Notebook: edits to a 91-residue minibinder against a Tr-type G domain-containing protein

The target is a Tr-type G domain-containing protein from Flavobacterium.

Target sequence: MKIIALIGKDHCGKTTTLNIVHDLMLENGKSTCKITIGNPIYKDFSDIVDFKTLKIAFFTMGDYSLETTRIIKEYKEFNVDILILASNTKFVNPIKLIEKYDHLLVKKTIDTTNTETGKIAVNNSDAKIIFSLI

Starting binder sequence: SIERPLRRLSRRAERAGRRIIGEARERGLSERALRRLERAYRRYKREALRSFRRYLEENPDAPPGIVDIMAMVYLIRFRHNLRREADELAQ

Co-folded model of the target and the binder:
Amino acid sequence: MKIIALIGKDHCGKTTTLNIVHDLMLENGKSTCKITIGNPIYKDFSDIVDFKTLKIAFFTMGDYSLETTRIIKEYKEFNVDILILASNTKFVNPIKLIEKYDHLLVKKTIDTTNTETGKIAVNNSDAKIIFSLI
Amino acid sequence: SIERPLRRLSRRAERAGRRIIGEARERGLSERALRRLERAYRRYKREALRSFRRYLEENPDAPPGIVDIMAMVYLIRFRHNLRREADELAQ
């Protein structure tokens, strides 16, 4: 299992970015079990997507250290090909576990304009980078 | 109490498992393959319930809505595993 982890601080647009990756993947893939997690306003979710010949899992709830560590282990048991997740930079244990796998760490780009247009642009750009790594 | 959410997940897994096994019978799996699929069903159900129990015990303050969502994640895993087993046995 390969892990693509979007790494960033609280409220930097990680969940929004992974929603965009998921949307891009569904243009040529199939969502099989998308689940909204927690408060719907934050749009955290899990899913398993059949994309070409790959089984790709999403888990966007990156603000909980233990849950992130556990979900990585649960997806390892599922034999998914790629796990795409968000992880907070403040959590050491999830990152240590991720580094034991074939992995790519993608740093979240931080919008410096503090505008809605600027936030959309950096999230779209980061999403395209992540999608290109699949 | 964590027993109510666990019983609910158990009932949902039972319904989903019976459906998957019934579909496999309609697809023409042999009686030997169906017996193996039934053993896989019991194993995957136990694994899902054990995993959900662990989550609930480690997260006692989780909102009921989150608890239900996590139960669905484990149910989806159970369903995917059982369908995959059925597909493998059909080959």

Every structure and every outcome below comes from a model's prediction; nothing here has been measured at the bench.

1. The first variant carries three edits to the binder: serine 51 to lysine on helix 2, and glycine 65 to glutamate and isoleucine 76 to serine on helix 3. The starting design, which serves as the first template, has no dependable predicted placement on the target, so the old residues' contacts cannot be read. For binding to the target, the three edits together are predicted to be strongly beneficial, and they become the new template. A confident placement now appears. Lys51 forms salt bridges with the target's Glu74 and Glu77, Ser76 hydrogen-bonds to the backbone of the target's Cys33 and rests against that residue, and Glu65 only grazes the target's Tyr64. Lysine's positive charge plausibly suits the two acidic residues, but the trial does not show which edit matters most.

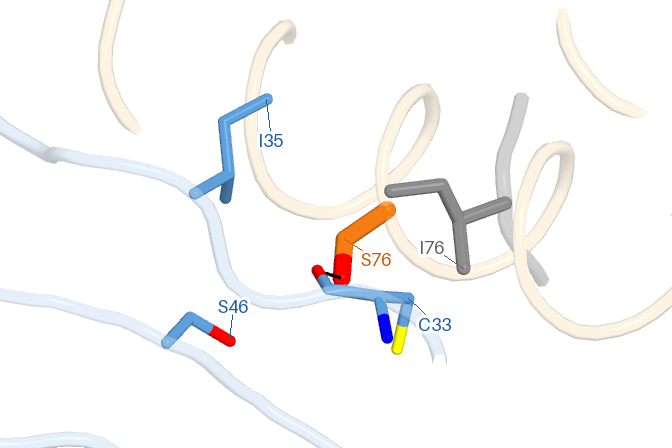
Isoleucine 76 to serine, with the old side chain in gray, the new one in orange and the target's Cys33, Ile35 and Ser46 in blue. Throughout, dashed lines are the polar contacts of just the one model drawn; the text follows the consensus of the predictions, so the two can differ.

2. This variant has one edit, arginine 77 to lysine on helix 3. In the template, Arg77 forms a salt bridge with the target's Glu74 and lies against the target's Phe78. Regarding the target, the lysine variant is predicted to be about as good a binder as the template, which stays as it was. Lys77 keeps both contacts, although the binder's Arg83, elsewhere on the helix, loses its hydrogen bond to the backbone of the target's Thr32. The near-tie is probably because lysine, like arginine, is long and positively charged.

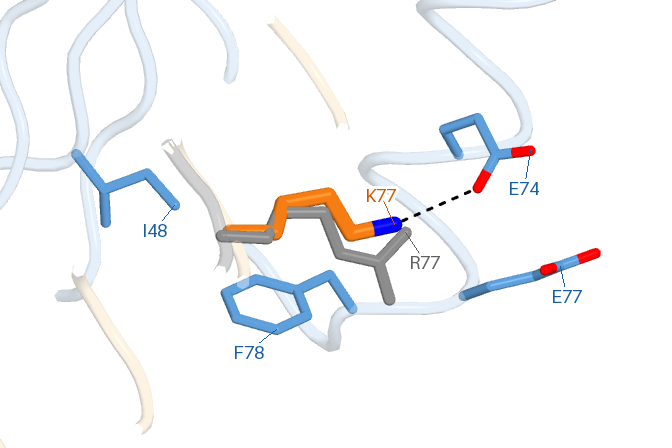
Arginine 77 to lysine, with the target's Ile48, Glu74, Glu77 and Phe78.

3. Three helix 3 edits arrive together: tyrosine 74 to asparagine, leucine 75 to phenylalanine and histidine 80 to tryptophan. In the template, Tyr74 hydrogen-bonds to and lies against the target's Glu74, and Leu75 touches the target's Ile35. His80 hydrogen-bonds to the target's Thr32 and also meets Cys33, Ile48 and Phe78. In this triple variant, the binder's hold on the target is predicted to be far weaker, and the template is kept. The model no longer settles on a placement, so no new contacts can be read. Asparagine lacks tyrosine's aromatic ring, and the other two edits add bulk; either change could contribute, and the trial cannot separate them.

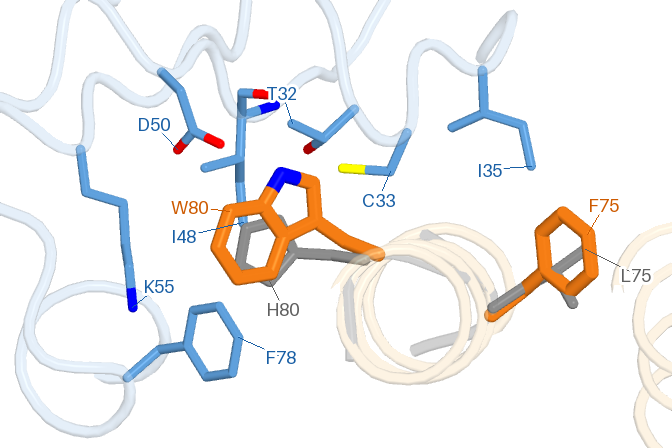
Histidine 80 to tryptophan and leucine 75 to phenylalanine, laid onto the earlier design's pose, with the target's Thr32, Cys33, Ile35, Ile48, Asp50, Lys55 and Phe78.

4. Histidine 80 is edited again, this time alone and to valine. The template's His80 has the contacts just described: a hydrogen bond to the target's Thr32, and packing against Thr32, Cys33, Ile48 and Phe78. With valine introduced, the predicted affinity of the binder for the target falls sharply, and the template stands. The confident placement is lost. Since this is a single edit, the loss belongs to position 80. A likely reason is that valine's small, wholly apolar side chain cannot replace histidine's hydrogen bond.

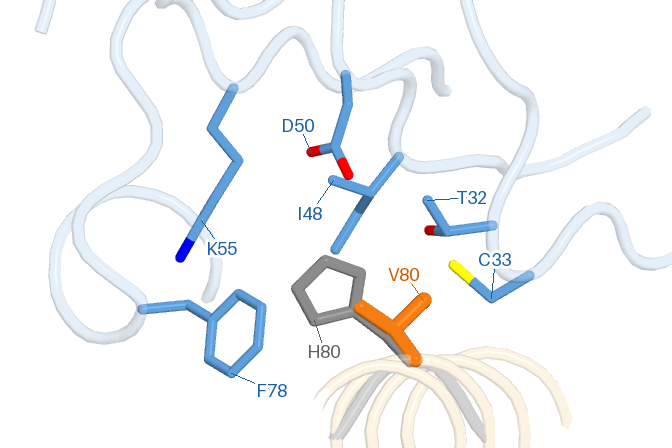
Histidine 80 to valine, laid onto the earlier design's pose, with the target's Thr32, Cys33, Ile48, Asp50, Lys55 and Phe78.

5. Consider isoleucine 66 to leucine together with serine 76 to isoleucine, which restores the starting residue at position 76. Both sit on helix 3. In the template, Ile66 packs against the target's Tyr64 and Glu67, while Ser76 hydrogen-bonds to the backbone of Cys33 and touches that residue. Relative to the template, the predicted affinity of this binder for the target is greatly lowered, so neither edit is kept. No reliable placement remains. Isoleucine at 76 cannot make serine's side-chain hydrogen bond, which may explain part of the loss, but the leucine at 66 could also contribute.

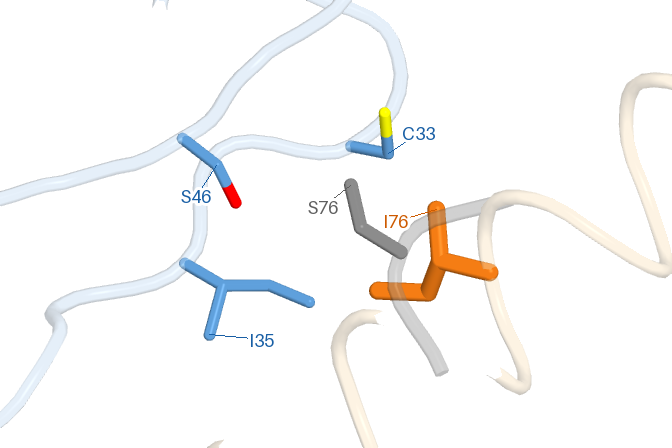
Serine 76 to isoleucine, with the target's Cys33, Ile35 and Ser46.

6. Three more helix 3 positions change at once: methionine 72 to leucine, valine 73 to threonine and arginine 77 to threonine. In the template, Met72 lies on the target's Ile35, Val73 lies on Phe59 and Ile71, and Arg77 pairs with Glu74 and covers Phe78. For binding to the target, this combination is predicted to be strongly detrimental, and the template is unchanged. The model gives no trustworthy placement to inspect. Threonine is more polar than valine and much shorter than arginine, so it may serve poorly at either site, though the trial does not say which edit does the damage.

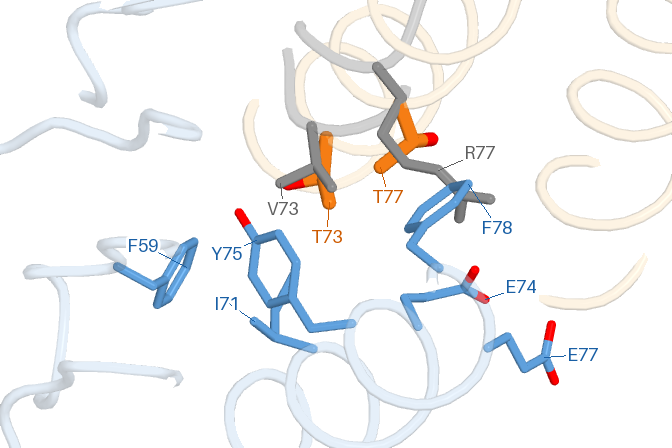
Valine 73 to threonine and arginine 77 to threonine, with the target's Phe59, Ile71, Glu74, Tyr75, Glu77 and Phe78.

7. Tyrosine 74 on helix 3 becomes arginine, with nothing else altered. The template's Tyr74 hydrogen-bonds to the target's Glu74 and packs against it. Regarding the target, the arginine variant is predicted to be a worse binder than the template, which is retained. The placement survives, and Arg74 forms salt bridges with the target's Glu74 and Glu77. Elsewhere, the binder's Lys51 loses its salt bridge with Glu74, and its Met70 loses contact with the target's Arg70. The new positive charge may simply compete with Lys51 for the same acidic partner.

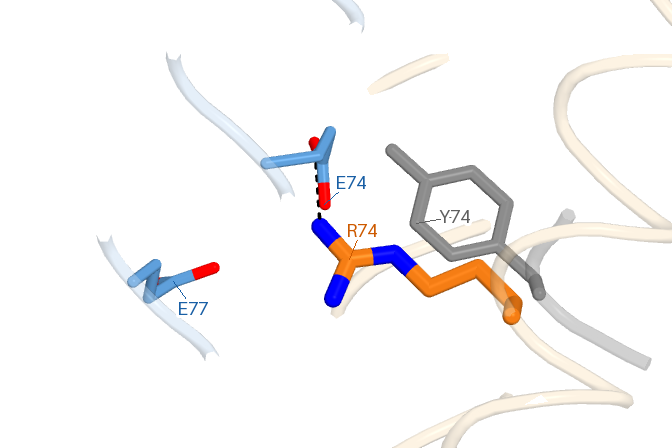
Tyrosine 74 to arginine, with the target's Glu74 and Glu77.

8. Two helix 3 edits are paired: methionine 72 to phenylalanine and arginine 83 to leucine. In the template, Met72 touches the target's Ile35, and Arg83 hydrogen-bonds to the backbone of Thr32. In this double variant, the binder's hold on the target is predicted to be much weaker, and the template carries on. No confident placement is left to read. Leucine has no polar group with which to replace arginine's hydrogen bond, and phenylalanine is a bulkier, more rigid presence near Ile35. Either could plausibly matter; the pairing leaves the question open.

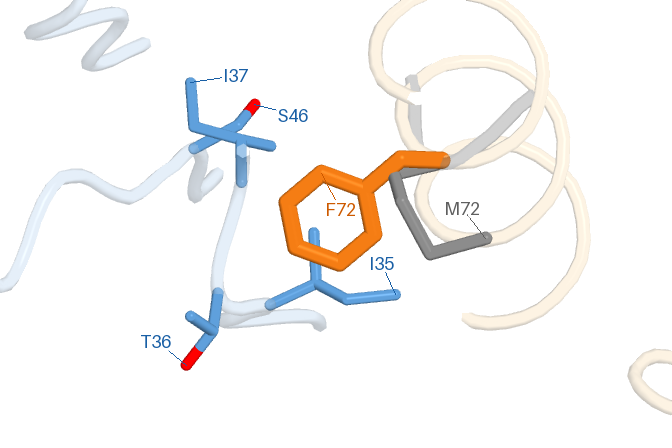
Methionine 72 to phenylalanine, laid onto the earlier design's pose, with the target's Ile35, Thr36, Ile37 and Ser46.

9. Arginine 77 is edited alone, to serine. In the template it forms its salt bridge with the target's Glu74 and lies over Phe78. With serine introduced, the predicted affinity of the binder for the target drops by a large margin, and the template remains. The placement is no longer confident. Here the loss can be assigned to position 77. Serine is short and uncharged, so it probably can neither pair with the glutamate nor cover the phenylalanine, whereas lysine, tried earlier, could do both.

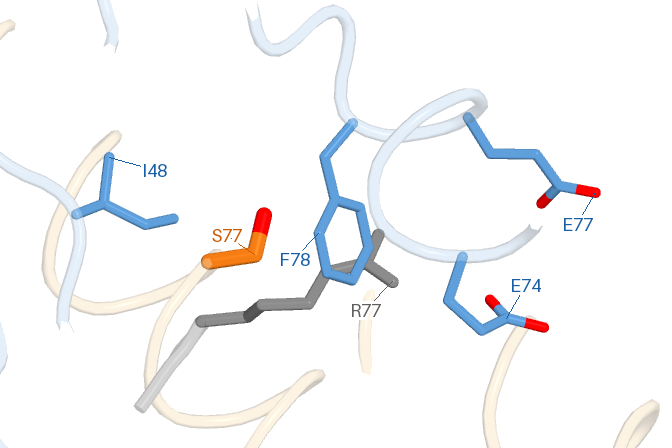
Arginine 77 to serine, with the target's Ile48, Glu74, Glu77 and Phe78.

10. Consider glutamate 65 to serine with tyrosine 74 to valine, both on helix 3. In the template, Glu65 makes only marginal contact with the target's Tyr64, while Tyr74 hydrogen-bonds to and packs on Glu74. Relative to the template, the predicted affinity of this binder for the target is greatly lowered, and neither edit goes forward. The model offers no firm placement. Valine lacks the polar group tyrosine uses toward Glu74, a likely contributor, but the loss of negative charge at position 65 cannot be excluded.

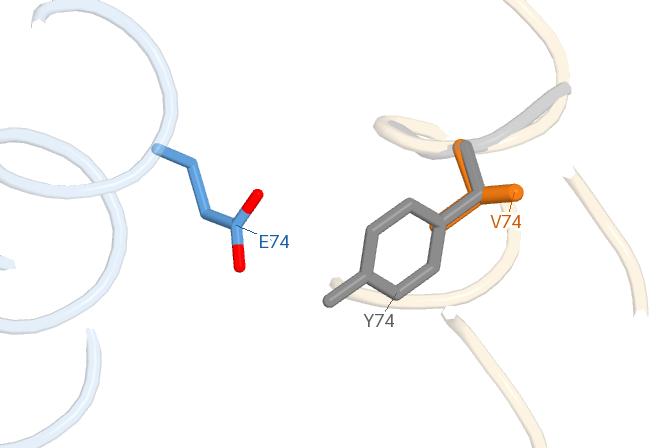
Tyrosine 74 to valine, laid onto the earlier design's pose, with the target's Glu74.

11. Methionine 72 to leucine returns, now alongside asparagine 81 to glutamine, also on helix 3. Met72 contacts the target's Ile35, and Asn81 contacts Phe78. For binding to the target, the pair is predicted to be beneficial, and both edits enter the template. Leu72 still meets Ile35 and Gln81 still meets Phe78. Around them, His80 gains contact with the target's Lys55 and Arg83 with Thr32, while Ile69 loses Met61, Met70 loses Ile71, and Val73 trades Phe59 for Glu74. Leucine keeps an apolar side chain against an apolar partner, and glutamine is a longer version of asparagine, but the contacts do not clearly explain the gain or divide the credit.

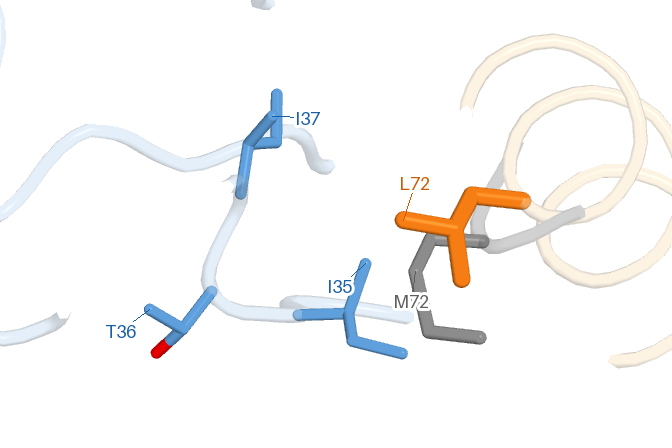
Methionine 72 to leucine, with the target's Ile35, Thr36 and Ile37.

12. Lysine 51 on helix 2 becomes asparagine, as a single edit. In the current template, Lys51 forms salt bridges with the target's Glu74 and Glu77. Regarding the target, the asparagine variant is predicted to be a far worse binder than the template, which is kept. Asn51 has no steady contact with the target. Ser76 does hydrogen-bond to the backbone of Cys33, but the binder's Arg54 now sits near the target's Arg70, a pairing of like charges. The simplest inference is that uncharged asparagine cannot replace lysine's salt bridges.

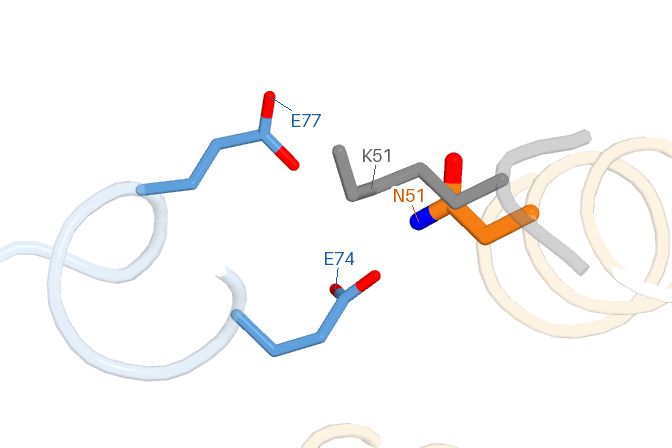
Lysine 51 to asparagine, with the target's Glu74 and Glu77.

13. Two helix 3 edits come as a pair: methionine 70 to aspartate and glutamine 81 to isoleucine. In the template, Met70 packs against the target's Arg70, and Gln81 against Phe78. In this variant, the binder's hold on the target is predicted to be far weaker, and the template does not change. The confident placement disappears. Aspartate could in principle attract the target's Arg70, but it is charged and gives up methionine's apolar surface, which may cost more near Ile71. The isoleucine may also play a part.

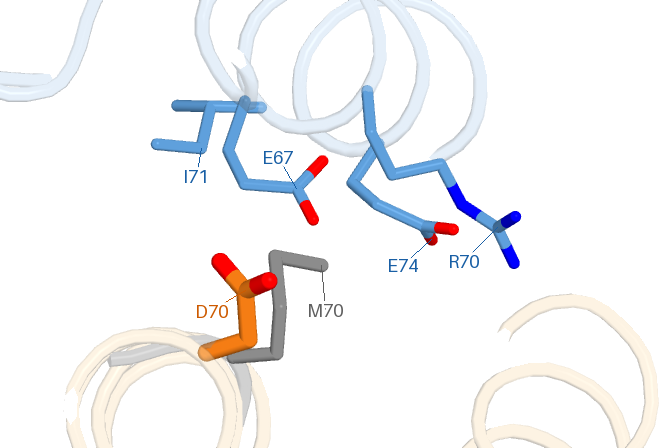
Methionine 70 to aspartate, laid onto the earlier design's pose, with the target's Glu67, Arg70, Ile71 and Glu74.

14. Glutamate 65 to aspartate is combined with arginine 77 to lysine, both on helix 3. In the current template, Glu65 packs on the target's Tyr64 and Arg77 on Phe78. With both edits introduced, the predicted affinity of the binder for the target falls, and the template holds. Asp65 has no steady contact. Lys77 keeps Phe78 and adds a salt bridge with Glu74, along with a hydrogen bond to that residue's backbone. Aspartate has glutamate's charge on a shorter side chain, so lost reach at 65 is a plausible reason, though not an isolated one.

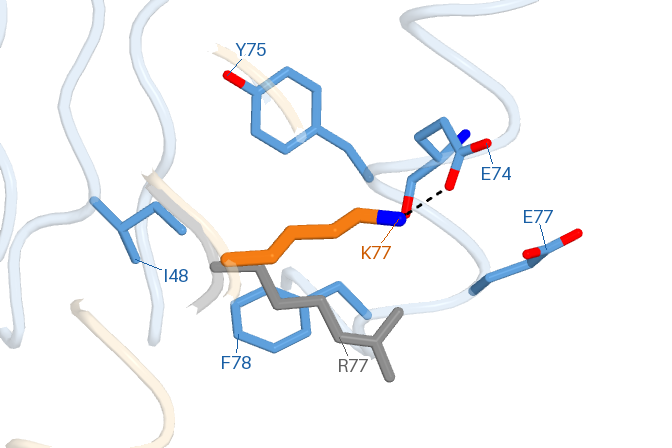
Arginine 77 to lysine, with the target's Ile48, Glu74, Tyr75, Glu77 and Phe78.

15. Consider arginine 77 to methionine, a single edit on helix 3. The template's Arg77 lies against the target's Phe78. Relative to the template, the predicted affinity of this binder for the target is raised, and methionine 77 joins the template. Met77 touches Glu74, Tyr75 and Phe78. Nearby, Ile69 reaches the target's Met61, Met70 reaches Ile71 and Leu72 reaches Ile37, while Ile69 gives up Tyr64. Methionine is long like arginine but uncharged and apolar, which probably suits the two aromatic residues.

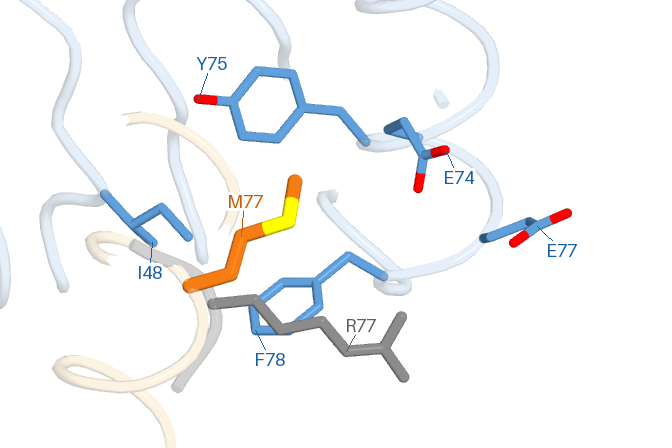
Arginine 77 to methionine, with the target's Ile48, Glu74, Tyr75, Glu77 and Phe78.

16. Three edits span two helices: tyrosine 55 to isoleucine on helix 2, and methionine 70 to phenylalanine and glutamine 81 to phenylalanine on helix 3. In the template, Tyr55 packs on the target's Arg70, Met70 on Ile71 and Gln81 on Phe78. For binding to the target, the trio is predicted to be strongly detrimental, and the template is kept. Yet Ile55 and Phe81 keep their partners, Phe70 touches Glu67, Arg70 and Ile71, and Lys51 and Arg54 gain salt bridges with Glu74. His80 loses Phe78, but on the whole the contacts do not account for so large a drop.

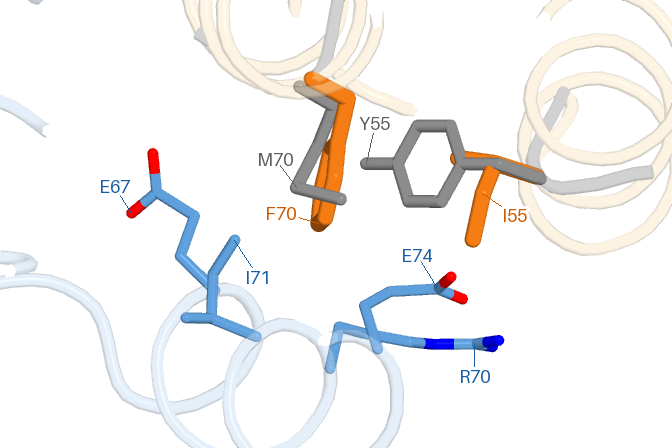
Methionine 70 to phenylalanine and tyrosine 55 to isoleucine, with the target's Glu67, Arg70, Ile71 and Glu74.

17. The last variant changes proline 63 to glutamate in the loop before helix 3 and arginine 84 to glutamate on that helix. Pro63 has no steady contact with the target, and Arg84 sits close to the target's Lys55, like charge facing like. Regarding the target, this double variant is predicted to be about as good a binder as the template, so neither edit is carried forward. Glu63 still touches nothing steadily, while Glu84 forms a salt bridge with Lys55. Reversing the charge explains that new contact, but not why it brings no predicted gain.

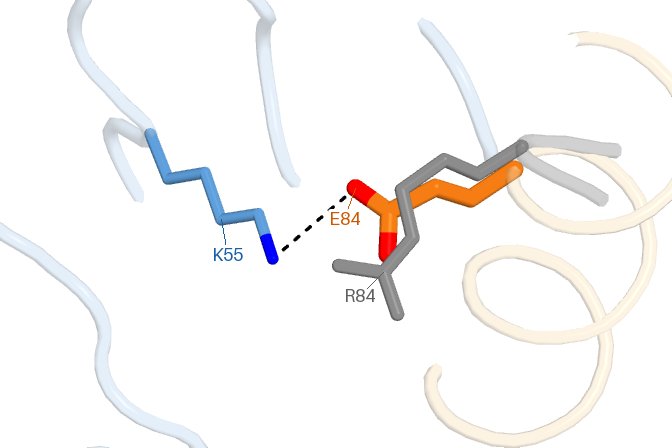
Arginine 84 to glutamate, with the target's Lys55.

The best design overall is the one from variant 15. It differs from the start by lysine 51, glutamate 65, leucine 72, serine 76, methionine 77 and glutamine 81, and it is predicted to bind far better than the start, with a confident interface.

Final design sequence: SIERPLRRLSRRAERAGRRIIGEARERGLSERALRRLERAYRRYKREALRKFRRYLEENPDAPPEIVDIMALVYLSMFRHQLRREADELAQ

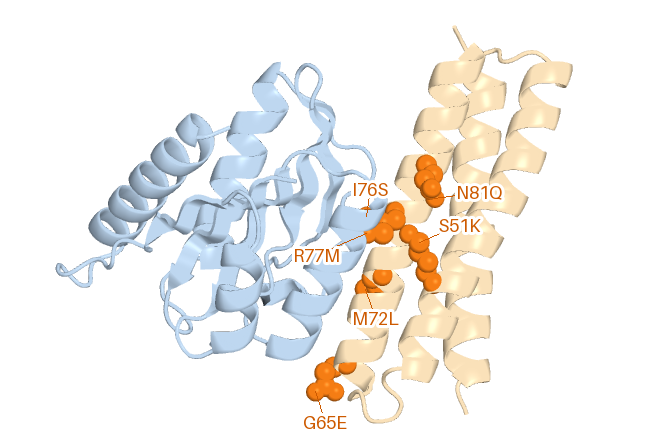
The whole final complex, with the target in pale blue, the binder in pale orange and the side chains that differ from the start as orange spheres.

What this target wants from a binder, as far as the predictions go, is one helix with a mostly apolar face and well-placed polar groups. Helix 3 carries most of the interface. Ile66, Ile69, Met70, Leu72, Val73 and Leu75 meet the target's apolar and aromatic residues, including Ile35, Ile37, Phe59, Met61, Tyr64 and Ile71. The predictions favor apolar side chains here. Leucine at 72 appears in both a favorable and an unfavorable combination, so its company matters.

Position 77 gives the clearest lesson: it favors a long side chain. Methionine is predicted best, arginine and lysine are workable, and serine fails alone, as threonine does in company. Position 80 favors histidine, which can both hydrogen-bond to Thr32 and pack; valine alone is heavily penalized. Position 74 favors tyrosine, since arginine alone is predicted worse despite its salt bridges. At 76, serine's hydrogen bond to the backbone of Cys33 looks useful, though isoleucine was never tested there alone.

On helix 2, lysine 51 suits the acidic pair Glu74 and Glu77, and losing it was costly in an earlier template, although its salt bridge is not listed in the final interface. Glutamate at 65 and glutamine at 81 are favored only tentatively, because every edit at those positions came with others.

The predictions advise against short side chains at 77, against removing the hydrogen-bonding group at 80, and against assuming that an added salt bridge or contact improves binding: variants 7, 16 and 17 all gained some without a predicted benefit.